# Exploring a nanobody interface, one substitution at a time

The target is a carboxypeptidase regulatory-like domain-containing protein from Thermaceae, possibly just one domain of it.

Target sequence: MRPMQALLALGILLTLGACGGGGGGGFSGTVTAPAGATVQGTVVLACFYLAATDSCDQDKSKTTSINTSGRSGNFSIEGLAAGDYVIVAQNEAQGLIGIYLDSQGNPAIVKPPRSGINIQLVQP

The binder is a 116-residue nanobody, starting from this sequence: QLQLVESGGGLVQAGGSLRLSCTASGSFNLMGWFRQGPGKEREFVAYILKISGITYYADSVKGRFTISRDNAKNTLYLQMNSLKSEDTAVYYCAAKGFSPNPRYVWGKGTRVTVSS

Folding the sequences together gives this model.
Amino acid sequence: MRPMQALLALGILLTLGACGGGGGGGFSGTVTAPAGATVQGTVVLACFYLAATDSCDQDKSKTTSINTSGRSGNFSIEGLAAGDYVIVAQNEAQGLIGIYLDSQGNPAIVKPPRSGINIQLVQP
Amino acid sequence: QLQLVESGGGLVQAGGSLRLSCTASGSFNLMGWFRQGPGKEREFVAYILKISGITYYADSVKGRFTISRDNAKNTLYLQMNSLKSEDTAVYYCAAKGFSPNPRYVWGKGTRVTVSS
Repeated sequence: MRPMQALLALGILLTLGACGGGGGGGFSGTVTAPAGATVQGTVVLACFYLAATDSCDQDKSKTTSINTSGRSGNFSIEGLAAGDYVIVAQNEAQGLIGIYLDSQGNPAIVKPPRSGINIQLVQP
Repeated sequence: QLQLVESGGGLVQAGGSLRLSCTASGSFNLMGWFRQGPGKEREFVAYILKISGITYYADSVKGRFTISRDNAKNTLYLQMNSLKSEDTAVYYCAAKGFSPNPRYVWGKGTRVTVSS
């Protein structure tokens, strides 16, 4: 016998230790509106990006709202599955849209966790 | 060379429907439709964000027009229902980036005339 419960427990503990650091997390950053506009009412989408169809996985994508007045506001989205994301902001009332860009001006593909995601809203 | 080519314009009676198409030769972040009526400034109609599919409509067309995209064909559509004489215009497909100093890329336009 000698079902080495201690060995199974150690295996479980190693598994729990690895699982405790799971890949997900969140994104945080700021949204800025152009002059004369407000960020209040902006929705930020963390789109779980499916490159094959150029689309968002609806079950894994999450949103949050910015309720701060003024031209700049913070956001945080937590509880994201591990994967590739594109981050988008929309202020529907003002017709404004923004996307998080890489240094070349293309939509950035990012993995959580990541802070400093700064998005400039623009008039389409 | 990035280009946009519209099609589908024409003459239609009020209350009718028309579907505009726009085929792109490149990739864009934001695509949409604008229109210019006789003696009027060009006005926004609708946009769609390529990656997320987020859409937005001008108040004048909400509930009557639907923007959509077929990513496999790199084609943008505008389904126009319940057309009114006020919808008479040249319709332009447009694309815009988000980088500093973004420039619109414009199609040549397609004419829609709504007769009463």

The target's site lies mostly on strands, which carry hydrophobic L45, V86, V88, I97 and I99, along with Y49, Q90 and acidic D54. Its loops add L101, P107, V122 and the terminal P124. Numbering is sequential along each chain, with no antibody scheme.

All structures and binding changes here are computed predictions, unconfirmed by measurement. Each variant makes one substitution in the reference, meaning the best binder so far.

## 1. K to S at position 96

Q: Binder K96 rests against target P124. Is there any binding benefit from serine?

A: None. It is a predicted liability. S96 makes no lasting contact, and binder L49 loses target V88. Serine is probably too short to reach.

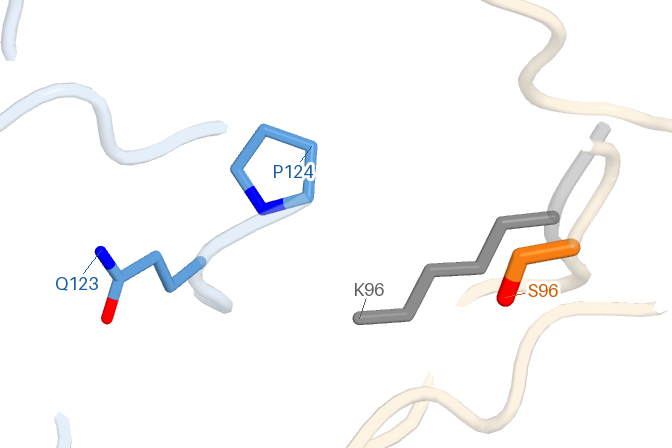
K to S at position 96 near target Q123 and P124, with the old side chain gray, the new one orange and target residues blue. Throughout, dashed lines are the polar contacts of just the one model drawn; some don't hold up in repeat predictions, and the text doesn't count them.

## 2. N to D at position 29

Q: Binder N29 touches target P107. Would the aspartate variant bind more weakly than the reference, or more strongly?

A: More strongly, by prediction, so D29 is carried forward. It still touches target P107. The contacts do not explain the gain, though the added negative charge may matter.

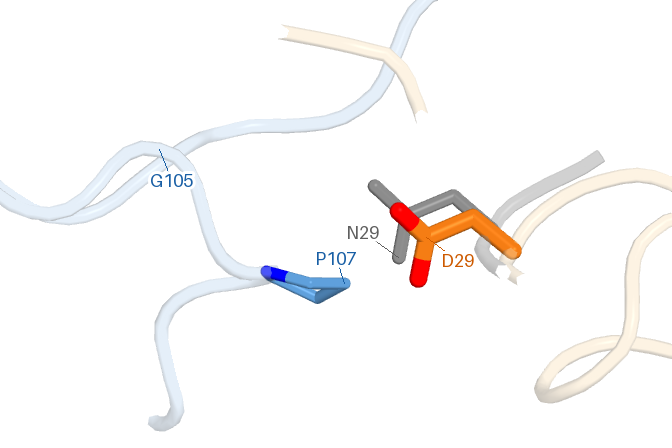
N to D at position 29, with target G105 and P107.

## 3. I to M at position 54

Q: Binder I54 lies against target V88 and Q90. Weaker or stronger: the binder with methionine?

A: Neither, as modelled, so I54 stays. M54 keeps both contacts and adds target L45, while binder Y47 gains a hydrogen bond to target Q90. The cost of ordering a flexible methionine may offset these additions.

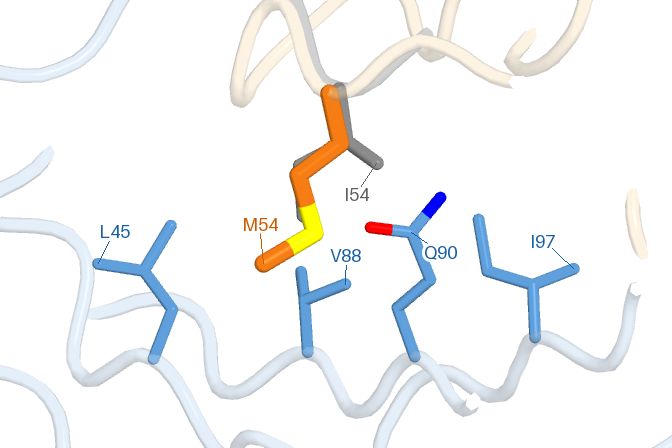
I to M at position 54, with target L45, V88, Q90 and I97.

## 4. L to P at position 30

Q: Binder L30 leans on target P124. How does proline affect the thermodynamic favourability of binding?

A: Predicted favourability drops sharply. P30 has no stable contact, and binder D29 loses target P107, although binder F98 gains target G98. Proline's rigid ring may distort the loop.

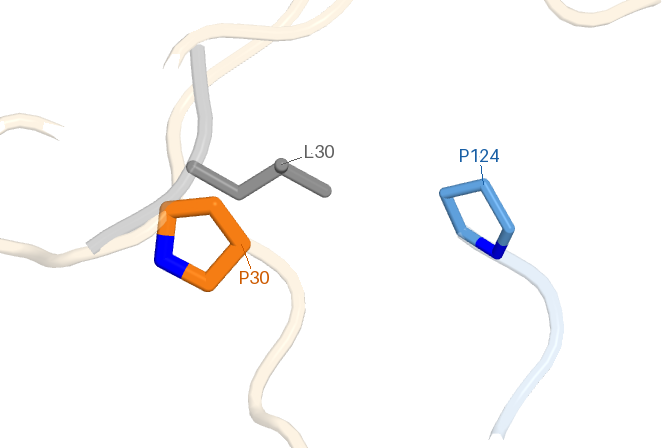
L to P at position 30, with target P124.

## 5. K to R at position 50

Q: Binder K50 forms a salt bridge with target D54. Could you help me understand how arginine affects recognition?

A: Predicted recognition improves, and R50 joins the reference. The bridge persists, and binder I51 now touches target S55. Arginine's broad charged group may hold the aspartate in a way that seats the neighbouring residue better.

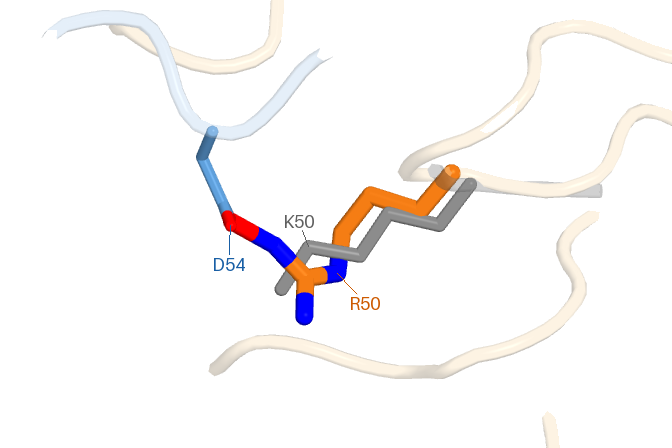
K to R at position 50, with target D54.

## 6. S to A at position 52

Q: Binder S52 only grazes target L45, C47, C56 and V88. Is there any binding benefit from alanine?

A: None. It is a large predicted liability. A52 gains a backbone hydrogen bond to target D54, and binder K96 and Y104 bond to the backbone of the target's tail. However, binder L49, I51 and I54 lose target I99, S55 and L45, respectively. The serine hydroxyl may help shape this loop.

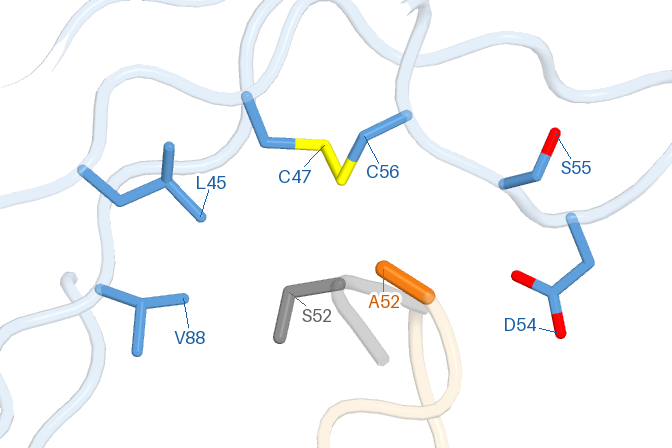
S to A at position 52, with target L45, C47, D54, S55, C56 and V88.

## 7. K to R at position 96

Q: Binder K96 contacts target P124. Would the arginine variant bind more weakly than the reference, or more strongly?

A: Stronger binding is predicted, and R96 is kept. It only brushes target V122, Q123 and P124, so direct contacts do not account for the improvement.

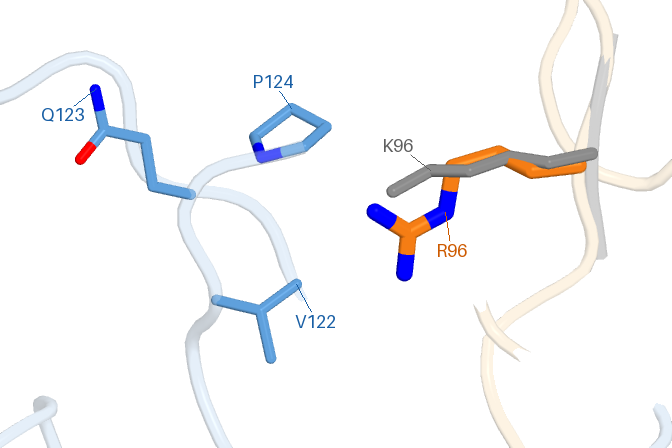
K to R at position 96, with target V122, Q123 and P124.

## 8. I to V at position 51

Q: Binder I51 nestles among target Y49, S55, V86 and P107, and its backbone hydrogen-bonds to that of target C56. Weaker or stronger: the binder with valine?

A: Much weaker, as modelled. V51 retains only target Y49 and S55, and the backbone bond disappears. One carbon smaller, valine probably underfills this hydrophobic pocket.

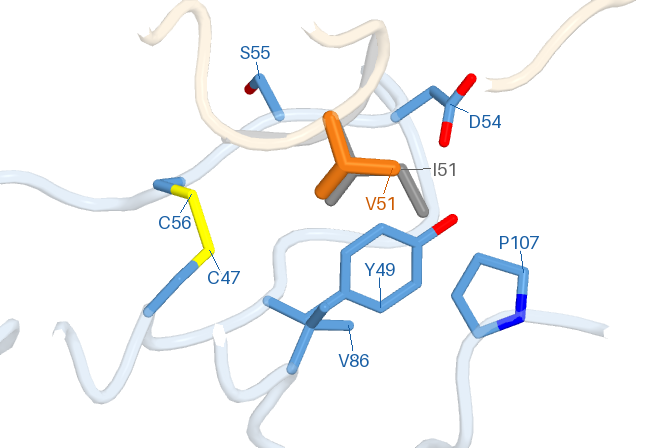
I to V at position 51, with target Y49, S55, C56, V86 and P107.

## 9. S to A at position 52

Q: With R96 in the reference, binder S52 skims target L45, C47, C56, Q58 and V88. How does alanine affect the favourability of binding here?

A: Computed favourability falls steeply. The binder shifts, and A52 bonds backbone to backbone with target D54. Binder Y47 and R96 gain contacts, but binder L49 loses target I99, and binder I51 loses target S55 and C56. The repeated disruption suggests that serine supports its neighbours' fit.

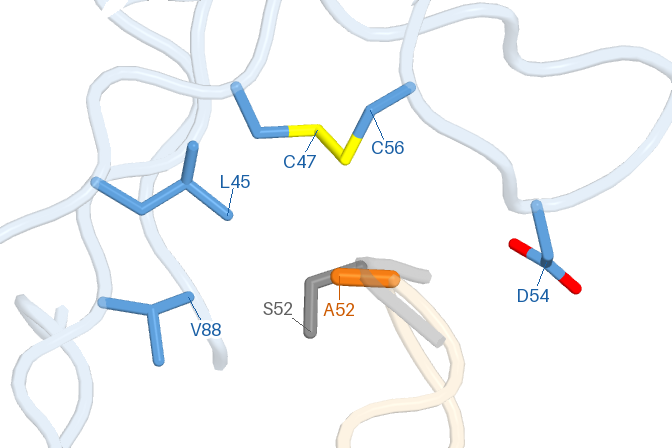
S to A at position 52, with target L45, C47, D54, C56 and V88.

## 10. Y to Q at position 47

Q: Binder Y47 presses against target I97 and P124. I wonder, what does glutamine do to recognition?

A: Predicted recognition suffers badly. Q47 scarcely reaches either residue. Binder F44 and R96 gain contacts with the target's tail, but binder L30, L49 and I51 each lose packing. The aromatic ring likely supplies a broad surface that glutamine cannot replace.

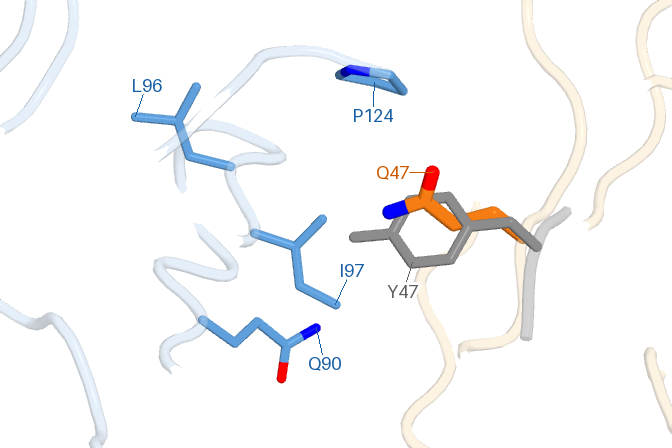
Y to Q at position 47, with target Q90, L96, I97 and P124.

## 11. R to G at position 96

Q: Binder R96 lightly touches target V122, Q123 and P124. Is there any binding benefit from glycine?

A: None. It is a severe predicted liability, and the binder cannot be placed reliably enough to read its contacts. Together with the serine and lysine results, this suggests that length, positive charge or both matter here.

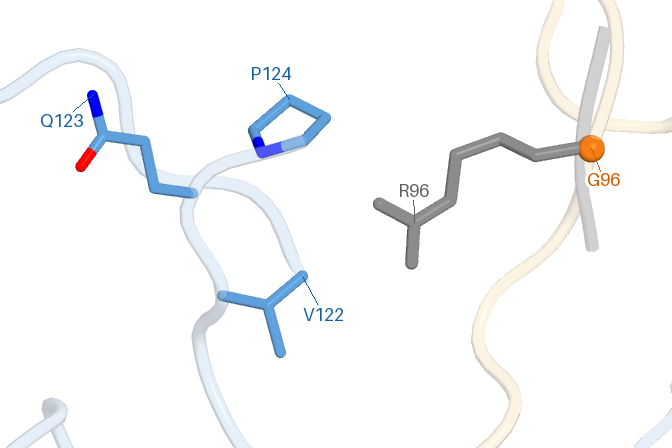
R to G at position 96, overlaid on the reference's pose, with target V122, Q123 and P124.

## 12. R to K at position 50

Q: Binder R50 makes a salt bridge with target D54. Would the lysine variant bind more weakly than the reference, or more strongly?

A: Far weaker binding is expected. K50 keeps the bridge and lies against target D54, and binder Y47 bonds to target Q90. Yet binder I51 loses target S55 and C56, and binder I54 loses target L45. Arginine's advantage again seems to lie in positioning its neighbours.

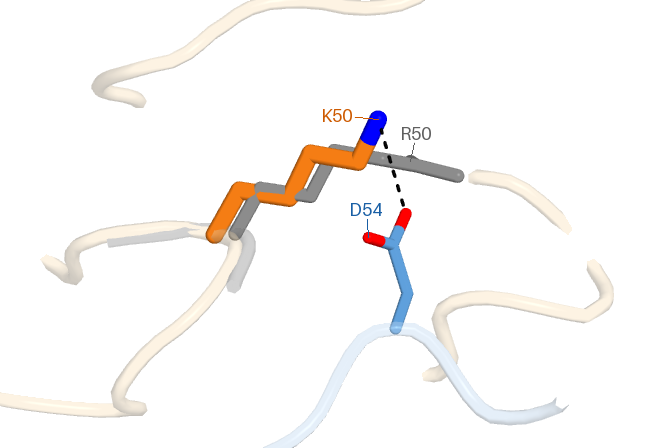
R to K at position 50, with target D54.

## 13. L to I at position 30

Q: Binder L30 sits against target P124. Weaker or stronger: the binder with isoleucine?

A: Weaker, by prediction. I30 makes only glancing contact with target I97 and P124, though binder F98 gains target G98. Branching nearer the backbone probably fits less well, despite the equal size.

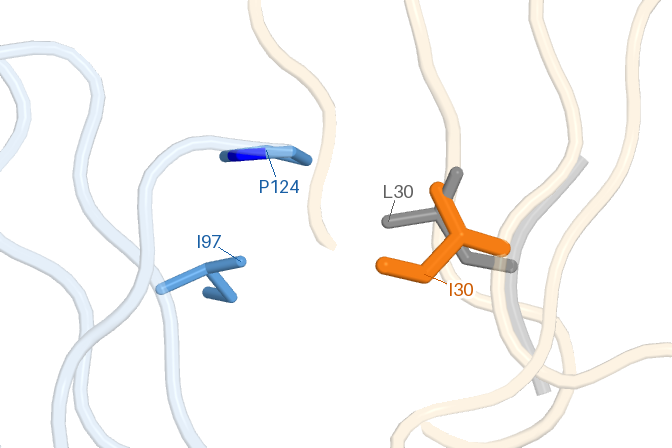
L to I at position 30, with target I97 and P124.

## 14. F to T at position 98

Q: Binder F98 covers target I97, I99, L101 and V122. How does threonine affect the favourability of binding?

A: Predicted favourability goes down. T98 touches target G98, I99 and V122 and hydrogen-bonds to the I99 backbone, but gives up target I97 and L101. Other contacts rearrange too. The new bond apparently cannot replace the ring's hydrophobic coverage.

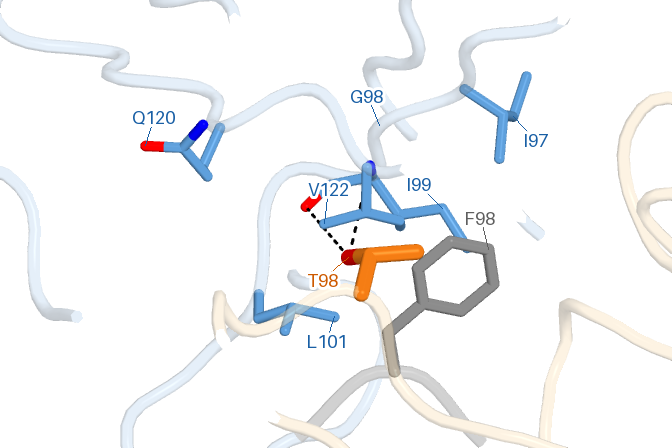
F to T at position 98, with target I97, G98, I99, L101 and V122.

## 15. L to Q at position 49

Q: Binder L49 meets target V88, I97 and I99. Could you explain the effect of glutamine on recognition?

A: Predicted recognition is essentially the same, so L49 stays. Q49 keeps only target I97, but binder L30, Y47 and F98 gain contacts with target I97, Q90 and G98, respectively, which may compensate.

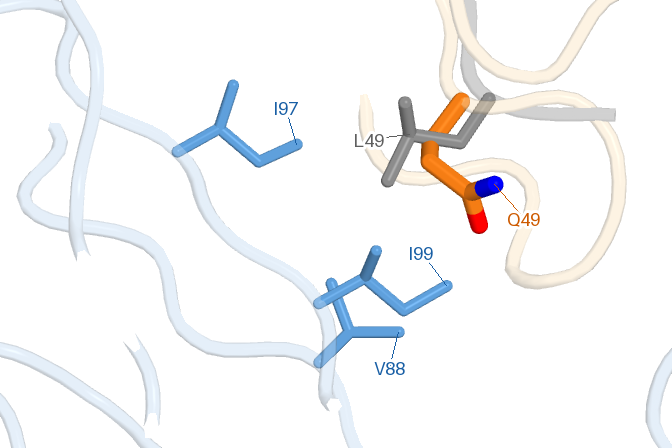
L to Q at position 49, with target V88, I97 and I99.

## 16. I to L at position 51

Q: Binder I51 contacts target Y49, S55, V86 and P107 and bonds to the target's C56 backbone. Is there any binding benefit from leucine?

A: None. It is a modelled liability. L51 keeps only target Y49 and P107, binder L49 loses target I99, and hydrogen bonds around target D54 rearrange. The pocket appears sensitive to branching as well as size.

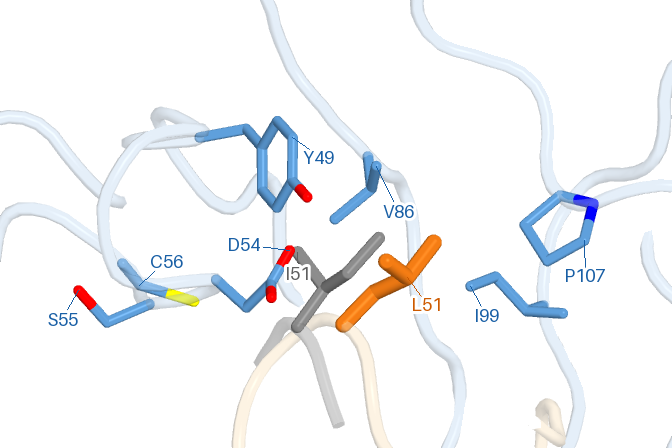
I to L at position 51, with target Y49, S55, C56, V86 and P107.

## 17. I to F at position 51

Q: Binder I51 engages target Y49, S55, C56, V86 and P107. Would the phenylalanine variant bind more weakly than the reference, or more strongly?

A: More weakly, as computed. F51 adds target D54 and I99 but loses target S55 and the C56 bond. Despite some gains elsewhere, binder L49 and I54 lose packing, suggesting that the ring crowds its neighbours.

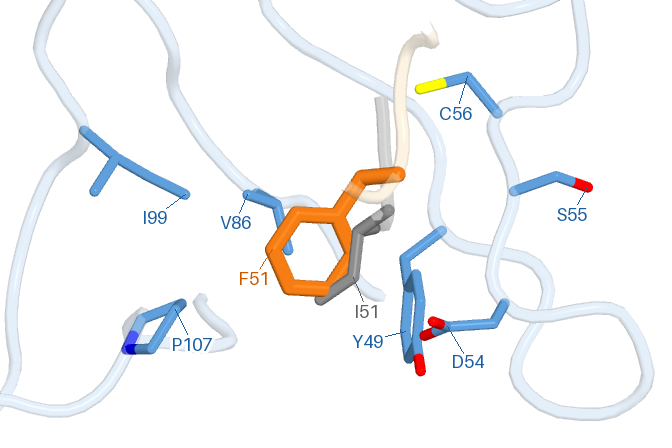
I to F at position 51, with target Y49, D54, V86, I99 and P107.

## What the target wants from a binder

The best design combines N to D at position 29, K to R at position 50 and K to R at position 96. It is predicted to bind far better than the starting nanobody, with a confidently modelled interface.

Final sequence: QLQLVESGGGLVQAGGSLRLSCTASGSFDLMGWFRQGPGKEREFVAYILRISGITYYADSVKGRFTISRDNAKNTLYLQMNSLKSEDTAVYYCAARGFSPNPRYVWGKGTRVTVSS

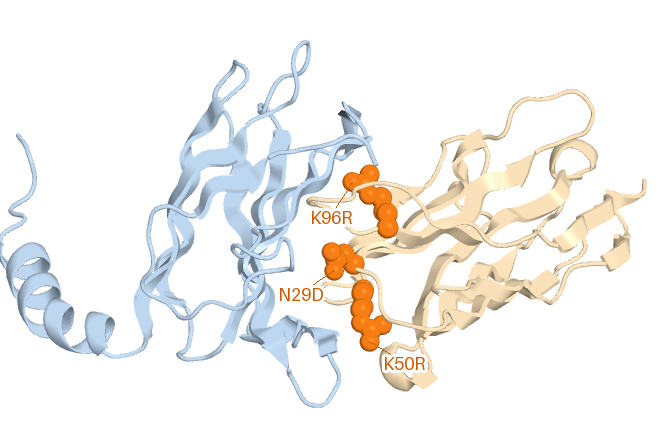
The whole final complex, with the target pale blue, the binder pale orange and side chains that differ from the start as orange spheres.

The predictions favour closely fitted hydrophobic side chains on the binder: isoleucine at 51 among target Y49, V86 and P107, leucine at 30 against target P124, and aromatic rings at 47 and 98 around target I97. They also favour arginine at 50, paired with target D54. Aspartate at 29, serine at 52 and arginine at 96 are preferred too, for reasons their direct contacts leave unclear.

Binder positions 49 and 54 are more forgiving, accepting glutamine and methionine, respectively. Binder T55, Y56, N71 and Y104 also contact the target, but their preferences are untested.

The predictions argue against resizing or rebranching binder I51, replacing either aromatic ring with a smaller polar group, and placing proline or isoleucine at 30, lysine at 50, alanine at 52 or small residues at 96. In these models, an extra hydrogen bond seldom makes up for disturbed packing.